Researcher: The target is a tyrosine-type recombinase/integrase from Cyanobacteriota, possibly just one domain of it: MKVDRHGQAKVLTVDEAKLLFDAFPSDRDRALFGICLFTGCRVNEACTMLSAGVFDGSGNVRAKVTIRKANTKGKAETRQVVTHPTLRGYLEAYSSDRGKTHLFPGRHGRGHINPRSADAILRETCDRLSLEGISTHSFRRTALTQMSSAGVPLRVIQEISGHRSLQALQRYLEVSEKQVEAAVGAIGF

The starting design is a 67-residue minibinder: DESELIIVRDENGKPVYDVLFLKEIIDGEPVYTAFIWLIANPFGPPKAYVLTKEEFEALKELARALQ

This is the structural model for those sequences.
């Protein structure tokens, strides 16, 4: 797998994302990787999503999708991300194939898709397109990088991404000193 | 893992809540969770309740009676 000159998964261009999504073999794959790209979640979070967190009781895509954090006994921790219009389209196309419990069922309708299977689908699709340096981390990096470049405050990005600490997020994203200076400069009187 | 999504309705049949009843096995033990979306507030987060088995079954029967 080719990576950028710093060993990190590639951030997708608009053209690469379009080519990749057109080439995915199924509506399931477009919905799965669309969630990764348009919410910035980890691939294992996308793989474990519940149908009811995405589709309401009438079968319509919700205004926000619910992403579950790691489950622990006694707690049900979640976060919500507004459903991007493009992602809504992918989810609508997938709607009739969703599982009863898990959005993306595993083999024989049991459980959920394995994250390693998602990795394999992506690698196979990228190989067909001769696209290099792309991994499931590329979707999350692209989403978080685009939010950061658009001036979204780091704490808002942290909430969306599910990072437990700002230090972990900062290592994943490089917040430049120029961005910090610009944020302070926005204080108006 | 198993679930049931029930639309709870008011006296006129208008949907009020989506209630997801979810049973999961975590570390070998069943965990029972209800997620409740208020339909009138589509941008609000669902409320999540970790329940005993008895509470879960009782709430599910109530929700079935109101669907």
């Amino acid at each position: 797998m080719k990576v950028d000159r710093h060993g990190q998964a590639k951030v997708l261009t608009v053209d690469e994302a379009k080519l990749l999504f057109d080439a995915f073999p199924s509506d399931r794959d477009r919905a799965l990787f669309g969630i990764c790209l348009f919410t910035g979640c980890r691939v294992n979070e996308a793989c474990t999503m519940l149908s009811a967190g995405v589709f309401d009781g009438s079968g319509n895509v919700r205004a926000k999708v619910t992403i579950r954090k790691a489950n622990t006994k006694g707690k049900a921790e979640t976060r919500q991300v507004v459903t991007h219009p493009t992602l809504r389209g992918y989810l609508e196309a997938y709607s009739s194939d969703r599982g009863k419990t898990h959005l993306f069922p595993g083999r024989h309708g049991r459980g959920h898709i394995n994250p390693r299977s998602a990795d394999a689908i992506l690698r196979e699709t990228c190989d067909r397109l001769s696209l290099e340096g792309i991994s499931t981390h590329s979707f999350r990096r692209t989403a978080l990088t685009q939010m950061s470049s658009a001036g979204v405050p780091l704490r808002v990005i942290q909430e969306i991404s599910g990072h437990r600490s700002l230090q972990a997020l900062q290592r994943y994203l490089e917040v430049s000193e120029k961005q910090v200076e610009a944020a302070v400069g926005a204080i108006g009187f | 893992d198993e679930s049931e999504l029930i639309i709870v309705r008011d006296e006129n049949g208008k949907p009020v809540y989506d209630v997801l009843f979810l049973k999961e096995i975590i570390d070998g033990e069943p965990v029972y969770t209800a997620f409740i979306w208020l339909i009138a507030n589509p941008f609000g987060p669902p409320k999540a309740y970790v329940l005993t088995k008895e509470e879960f079954e009782a709430l599910k029967e109530l929700a079935r009676a109101l669907q």

How does it sit?

Modeller: All structures and outcomes here come from computation, not from experiment. The binder lays four strands against the target. Its Leu5, Ile7, Leu20, Leu22 and Trp37 cover a patch formed by the target's Leu50, Ala52, Gly53 and Gly57. Binder Asp18 and Glu24 form salt bridges with target Arg62 and Arg68, while a binder loop carrying Phe43 and Pro46 reaches target Lys64 and Gln80. Each step is compared with the reference, the best design so far.

Researcher: What do E24D in strand 2 and W37L in strand 3 do together?

Modeller: They are predicted to weaken binding greatly, and no reliable pose emerges. Glu24 pairs with target Arg68, and Trp37 lies across target Ala52, Gly53 and Arg62. Aspartate has less reach and leucine covers less surface, so either could be responsible.

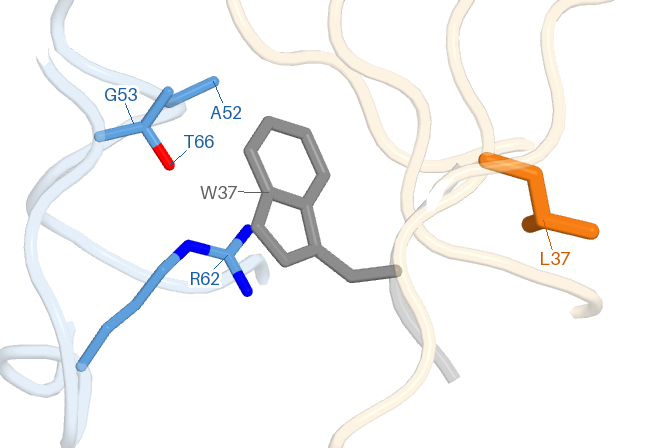
W37L on the earlier pose near target Ala52, Gly53, Arg62 and Thr66, with the old side chain gray, the new one orange and target residues blue. The close-ups each come from a single predicted structure, whose polar contacts are dashed; the text follows the consensus of the predictions, so the two can differ.

Researcher: And I7N, in strand 1?

Modeller: Predicted affinity is far lower. Ile7 rests on target Gly57, whereas asparagine finds no lasting contact and the binder shifts. Glycine leaves the backbone exposed, and a nonpolar side chain probably covers it better than a polar amide.

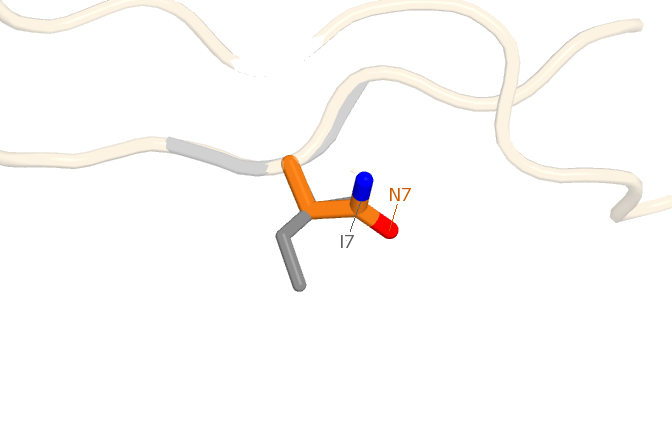
I7N with the old binder laid onto the new pose, and no target residue near enough to draw.

Researcher: What about L5K, on the same strand?

Modeller: That is expected to hurt. Leu5 sits against target Ala52 and Gly57. The binder now adopts another pose, with the lysine against target Arg88, a like charge. The original patch seems to prefer an uncharged partner.

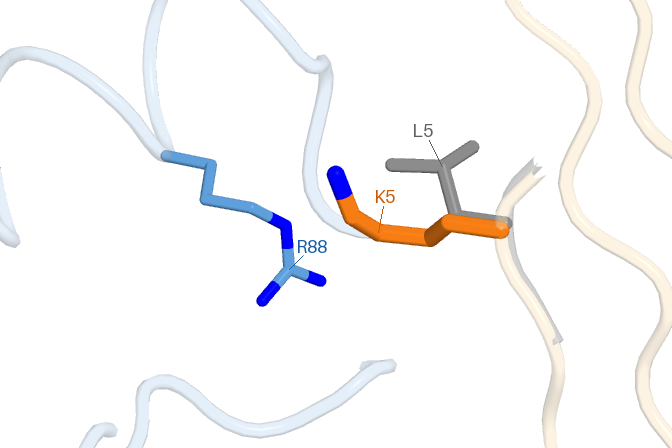
L5K beside target Arg88, with the old binder laid onto the new pose.

Researcher: How does E2Y in strand 1 fare alongside E24D?

Modeller: The pair is predicted to bind far worse, with no dependable pose. Glu2 only grazes target Thr101, while Glu24 holds the salt bridge to target Arg68. E24D appears in both steps that lack a pose, which casts suspicion on the shorter acid, but neither step isolates it.

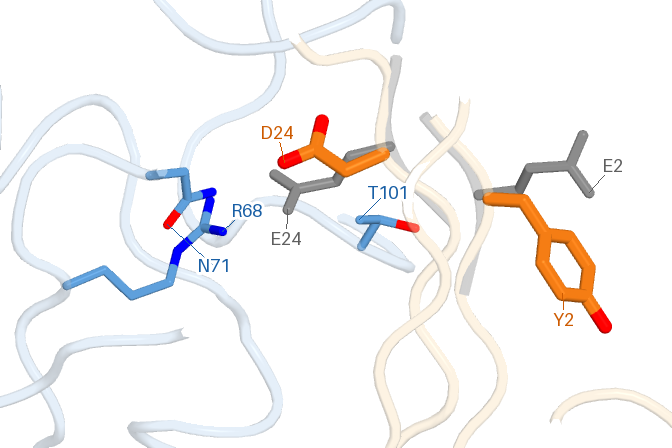
E24D and E2Y on the earlier pose, with target Arg68, Asn71 and Thr101.

Researcher: And E2S with E29K, in strand 3?

Modeller: Predicted affinity is lower. Serine brushes target Thr101 much as glutamate does, and neither residue at binder position 29 holds a contact. The contacts leave this result unexplained.

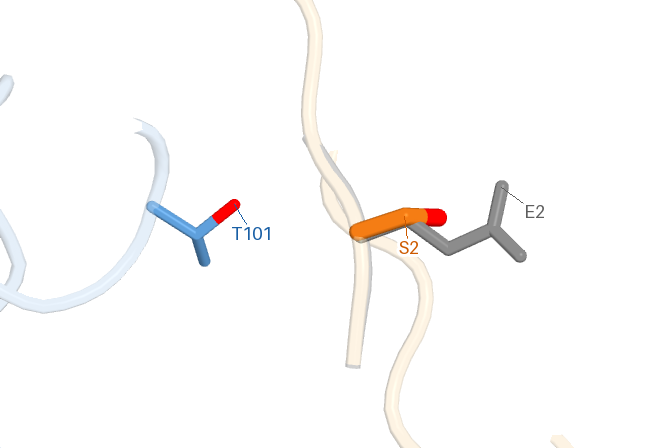
E2S next to target Thr101.

Researcher: What comes of L20F in strand 2 with F43L in the loop?

Modeller: This step is expected to help, and both substitutions enter the reference. Leu20 touches only target Ala52, whereas phenylalanine also reaches Leu50 and Thr101. Leu43 loses contact with target Ala63 but keeps the packing and backbone hydrogen bond to Lys64. Elsewhere, binder Phe35 gains target Leu50, binder Leu5 loosens from Ala52, and binder Ser3 moves its backbone hydrogen bond from Thr101 to Lys100. The ring's broader coverage is a plausible cause, though the two effects cannot be separated.

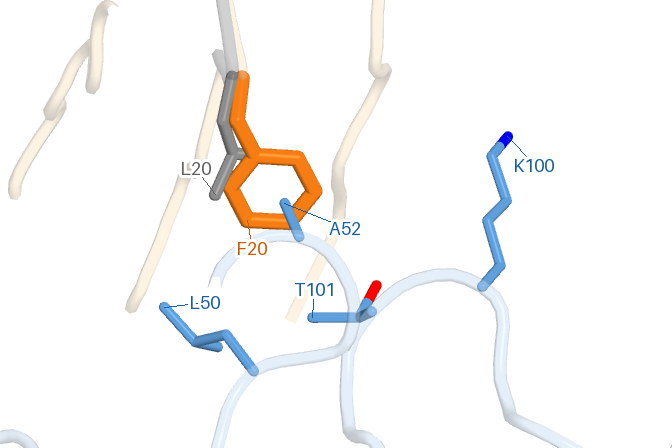
L20F among target Leu50, Ala52, Lys100 and Thr101.

Researcher: What does I7R do in strand 1?

Modeller: It is predicted to weaken binding sharply. The isoleucine's contact with target Gly57 disappears, arginine finds no stable partner, and the pose changes. Like asparagine, it seems a poor replacement for compact nonpolar bulk.

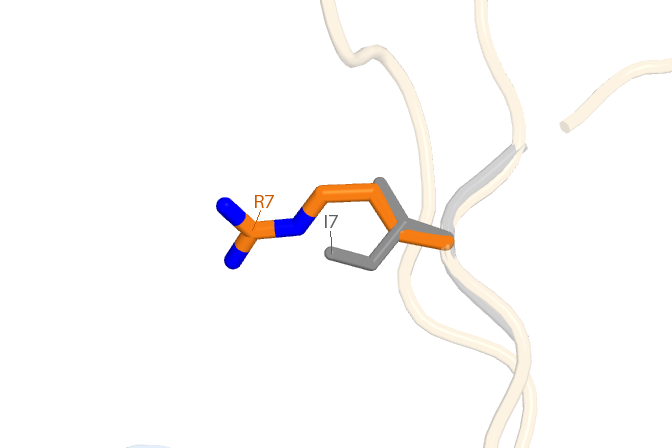
I7R with the old binder laid onto the new pose, and no target residue within drawing range.

Researcher: And L5A with F20V, in strands 1 and 2?

Modeller: Predicted affinity falls steeply, and the pose becomes uncertain. In the reference, Leu5 lightly touches target Ala52, Asp56 and Gly57, and Phe20 covers Leu50, Ala52 and Thr101. Shrinking both probably leaves too little nonpolar surface against this patch.

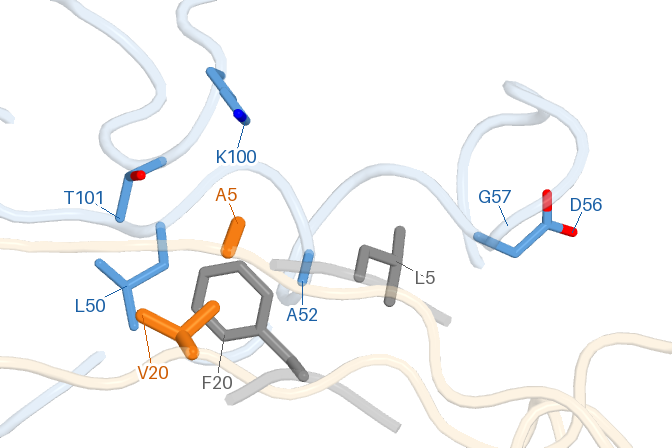
F20V and L5A with target Leu50, Ala52, Asp56, Gly57, Lys100 and Thr101.

Researcher: What about D18S, in strand 2?

Modeller: That is expected to hurt badly. Asp18 forms both a salt bridge with target Arg62 and a hydrogen bond to the backbone of Gly57. Serine is shorter and uncharged, and it merely skims target Pro85 in a different pose. The carboxylate likely helps fix the binder's position.

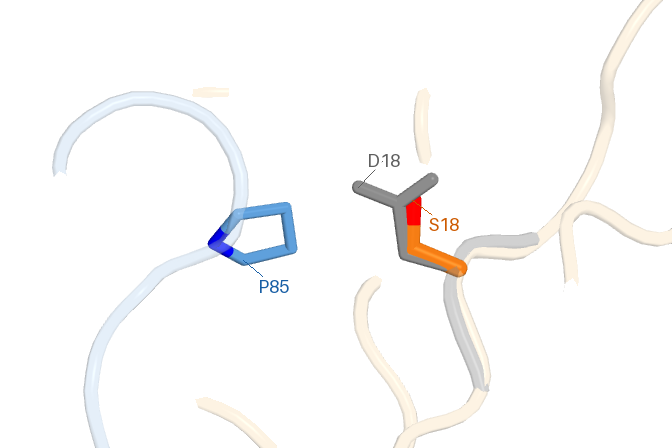
D18S near target Pro85, with the old binder laid onto the new pose.

Researcher: And P46V, in the loop?

Modeller: The design is predicted to bind better and becomes the reference. Valine keeps proline's packing against target Gln80 and adds a backbone hydrogen bond to it. Proline has no backbone NH to donate, so supplying one may explain the gain. Binder Val50 also picks up target Ala76.

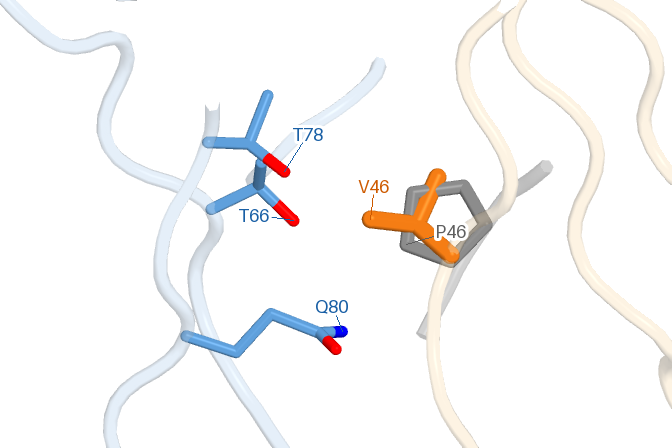
P46V with target Thr66, Thr78 and Gln80.

Researcher: What happens when I7R is paired with L43E in the loop?

Modeller: Predicted affinity is much lower. Here Arg7 keeps the contact with target Gly57 and adds a salt bridge to Asp56 and a hydrogen bond to Ser58. Glu43 retains the backbone bond to target Lys64 but loses leucine's packing on Ala63 and Lys64. Exposed polar contacts compete with water and may repay little, though the blame cannot be assigned to one substitution.

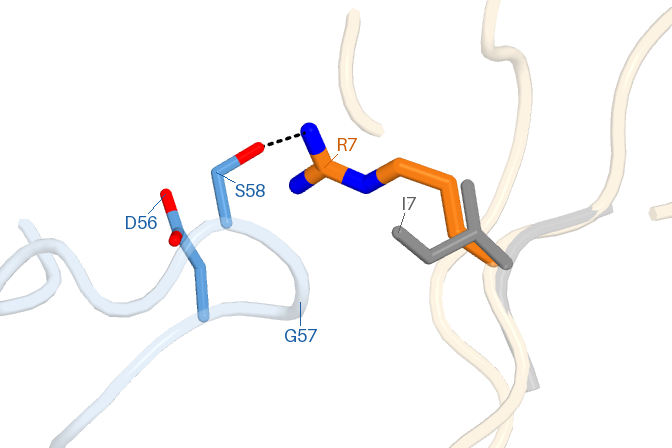
I7R with target Asp56, Gly57 and Ser58.

Researcher: And I7V with the loop substitution P42H?

Modeller: Together they are expected to hurt. Val7 still rests on target Gly57, while His42 loses proline's faint touch on Ala63 and Lys64. Binder Phe35 gains packing on target Thr78, and binder Trp37 and Gly44 gain hydrogen bonds to Thr66 and Gln80. However, Leu43 no longer packs against target Lys64, and Val46 loses its backbone bond to Gln80. A rearranged loop could be the cost, but the smaller valine may contribute.

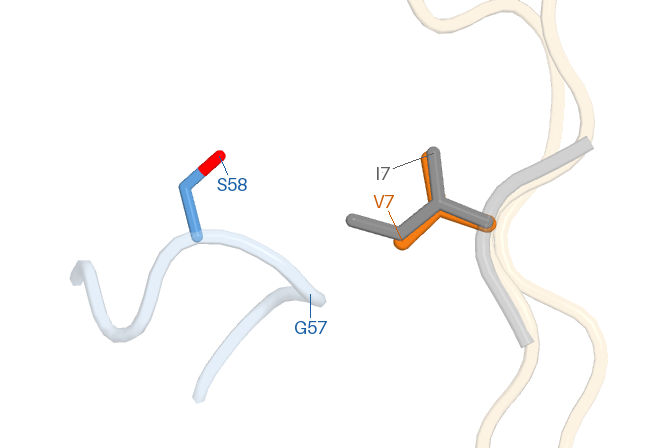
I7V beside target Gly57 and Ser58.

Researcher: How does I7R fare alone on the current reference?

Modeller: Again it is predicted to bind far worse. The packing on target Gly57 is lost, arginine has no consistent contact, and the binder sits differently. The polar contacts seen alongside L43E do not recur.

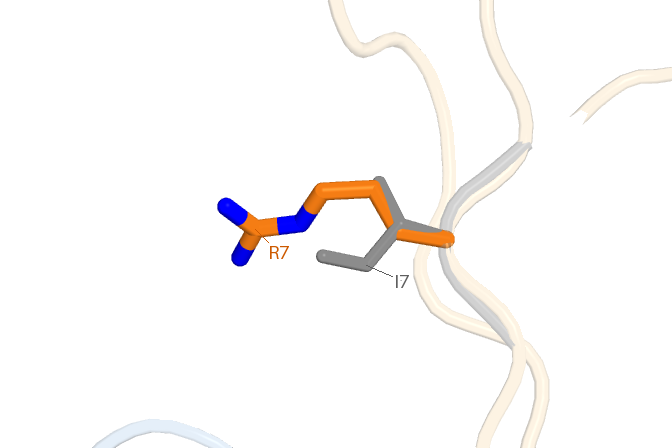
I7R with the old binder laid onto the new pose, and no target residue close enough to show.

Researcher: What about V50W, in strand 4?

Modeller: It is predicted to weaken binding substantially. Val50 fits against target Gly74, Lys75 and Ala76, whereas tryptophan only brushes Gly74. The large ring may not fit where valine does.

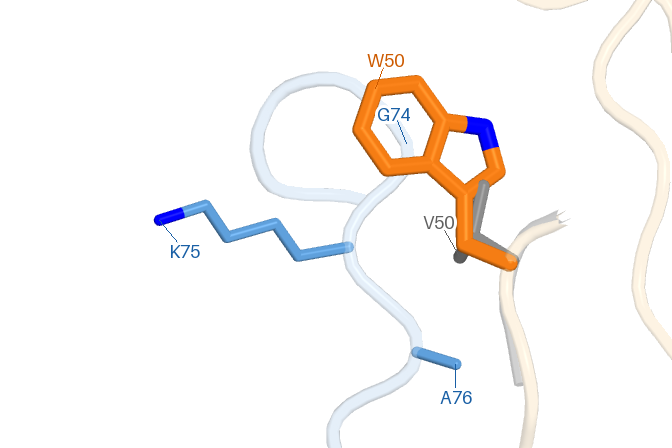
V50W with target Gly74, Lys75 and Ala76.

Researcher: And A48E, on that same strand?

Modeller: Predicted affinity is higher, so the substitution is kept. Ala48 scarcely reaches target Ala76, but glutamate forms a salt bridge with target Arg68, which binder Glu24 also engages. That pairing apparently outweighs the loss of binder Val50's contacts with target Gly74, Lys75 and Ala76. This also suggests that lost packing alone does not explain the V50W result.

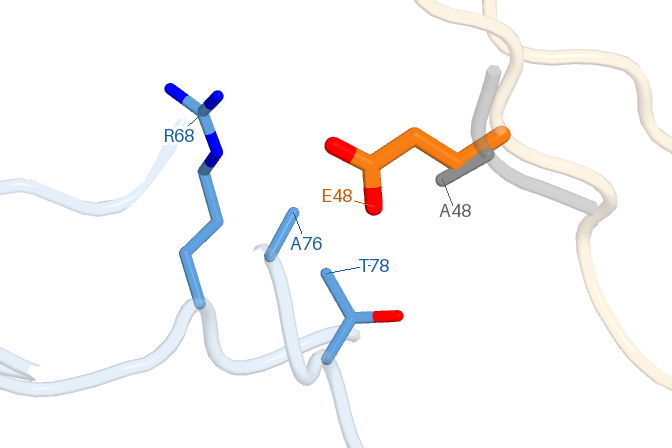
A48E with target Arg68, Ala76 and Thr78.

Researcher: Which design is best overall?

Modeller: The one carrying L20F, F43L, P46V and A48E. Its modelled interface is confident, and it is predicted to bind far better than the start.

Its sequence is: DESELIIVRDENGKPVYDVFFLKEIIDGEPVYTAFIWLIANPLGPVKEYVLTKEEFEALKELARALQ

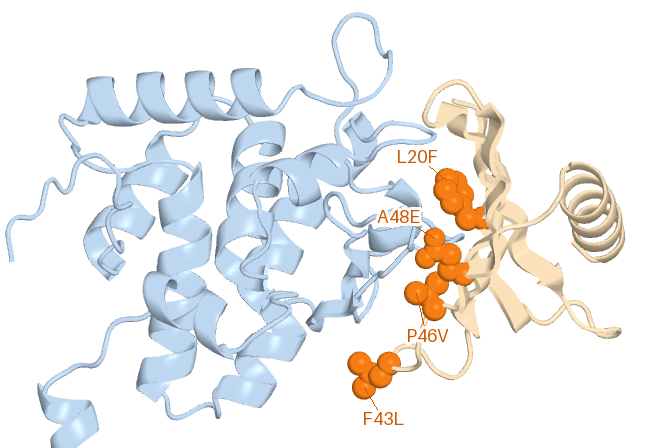
The whole final complex, with the target pale blue, the binder pale orange and the side chains that differ from the start as orange spheres.

Researcher: What does this target want from a binder?

Modeller: The predictions favor nonpolar cover over the target's Leu50, Ala52, Gly53 and Gly57, supplied by binder Leu5, Ile7, Phe20, Leu22, Phe35 and Trp37. Around that patch they favor acids facing the target's arginines: Asp18 for Arg62, and Glu24 and Glu48 for Arg68. In the binder's loop, they favor nonpolar residues at 43 and 46 whose backbones bond to target Lys64 and Gln80.

They disfavor lysine at binder position 5, polar or charged side chains at 7, loss of the acid at 18, and tryptophan at 50. Smaller side chains at 5, 20, 24 and 37 also look risky, though that evidence comes only from paired substitutions.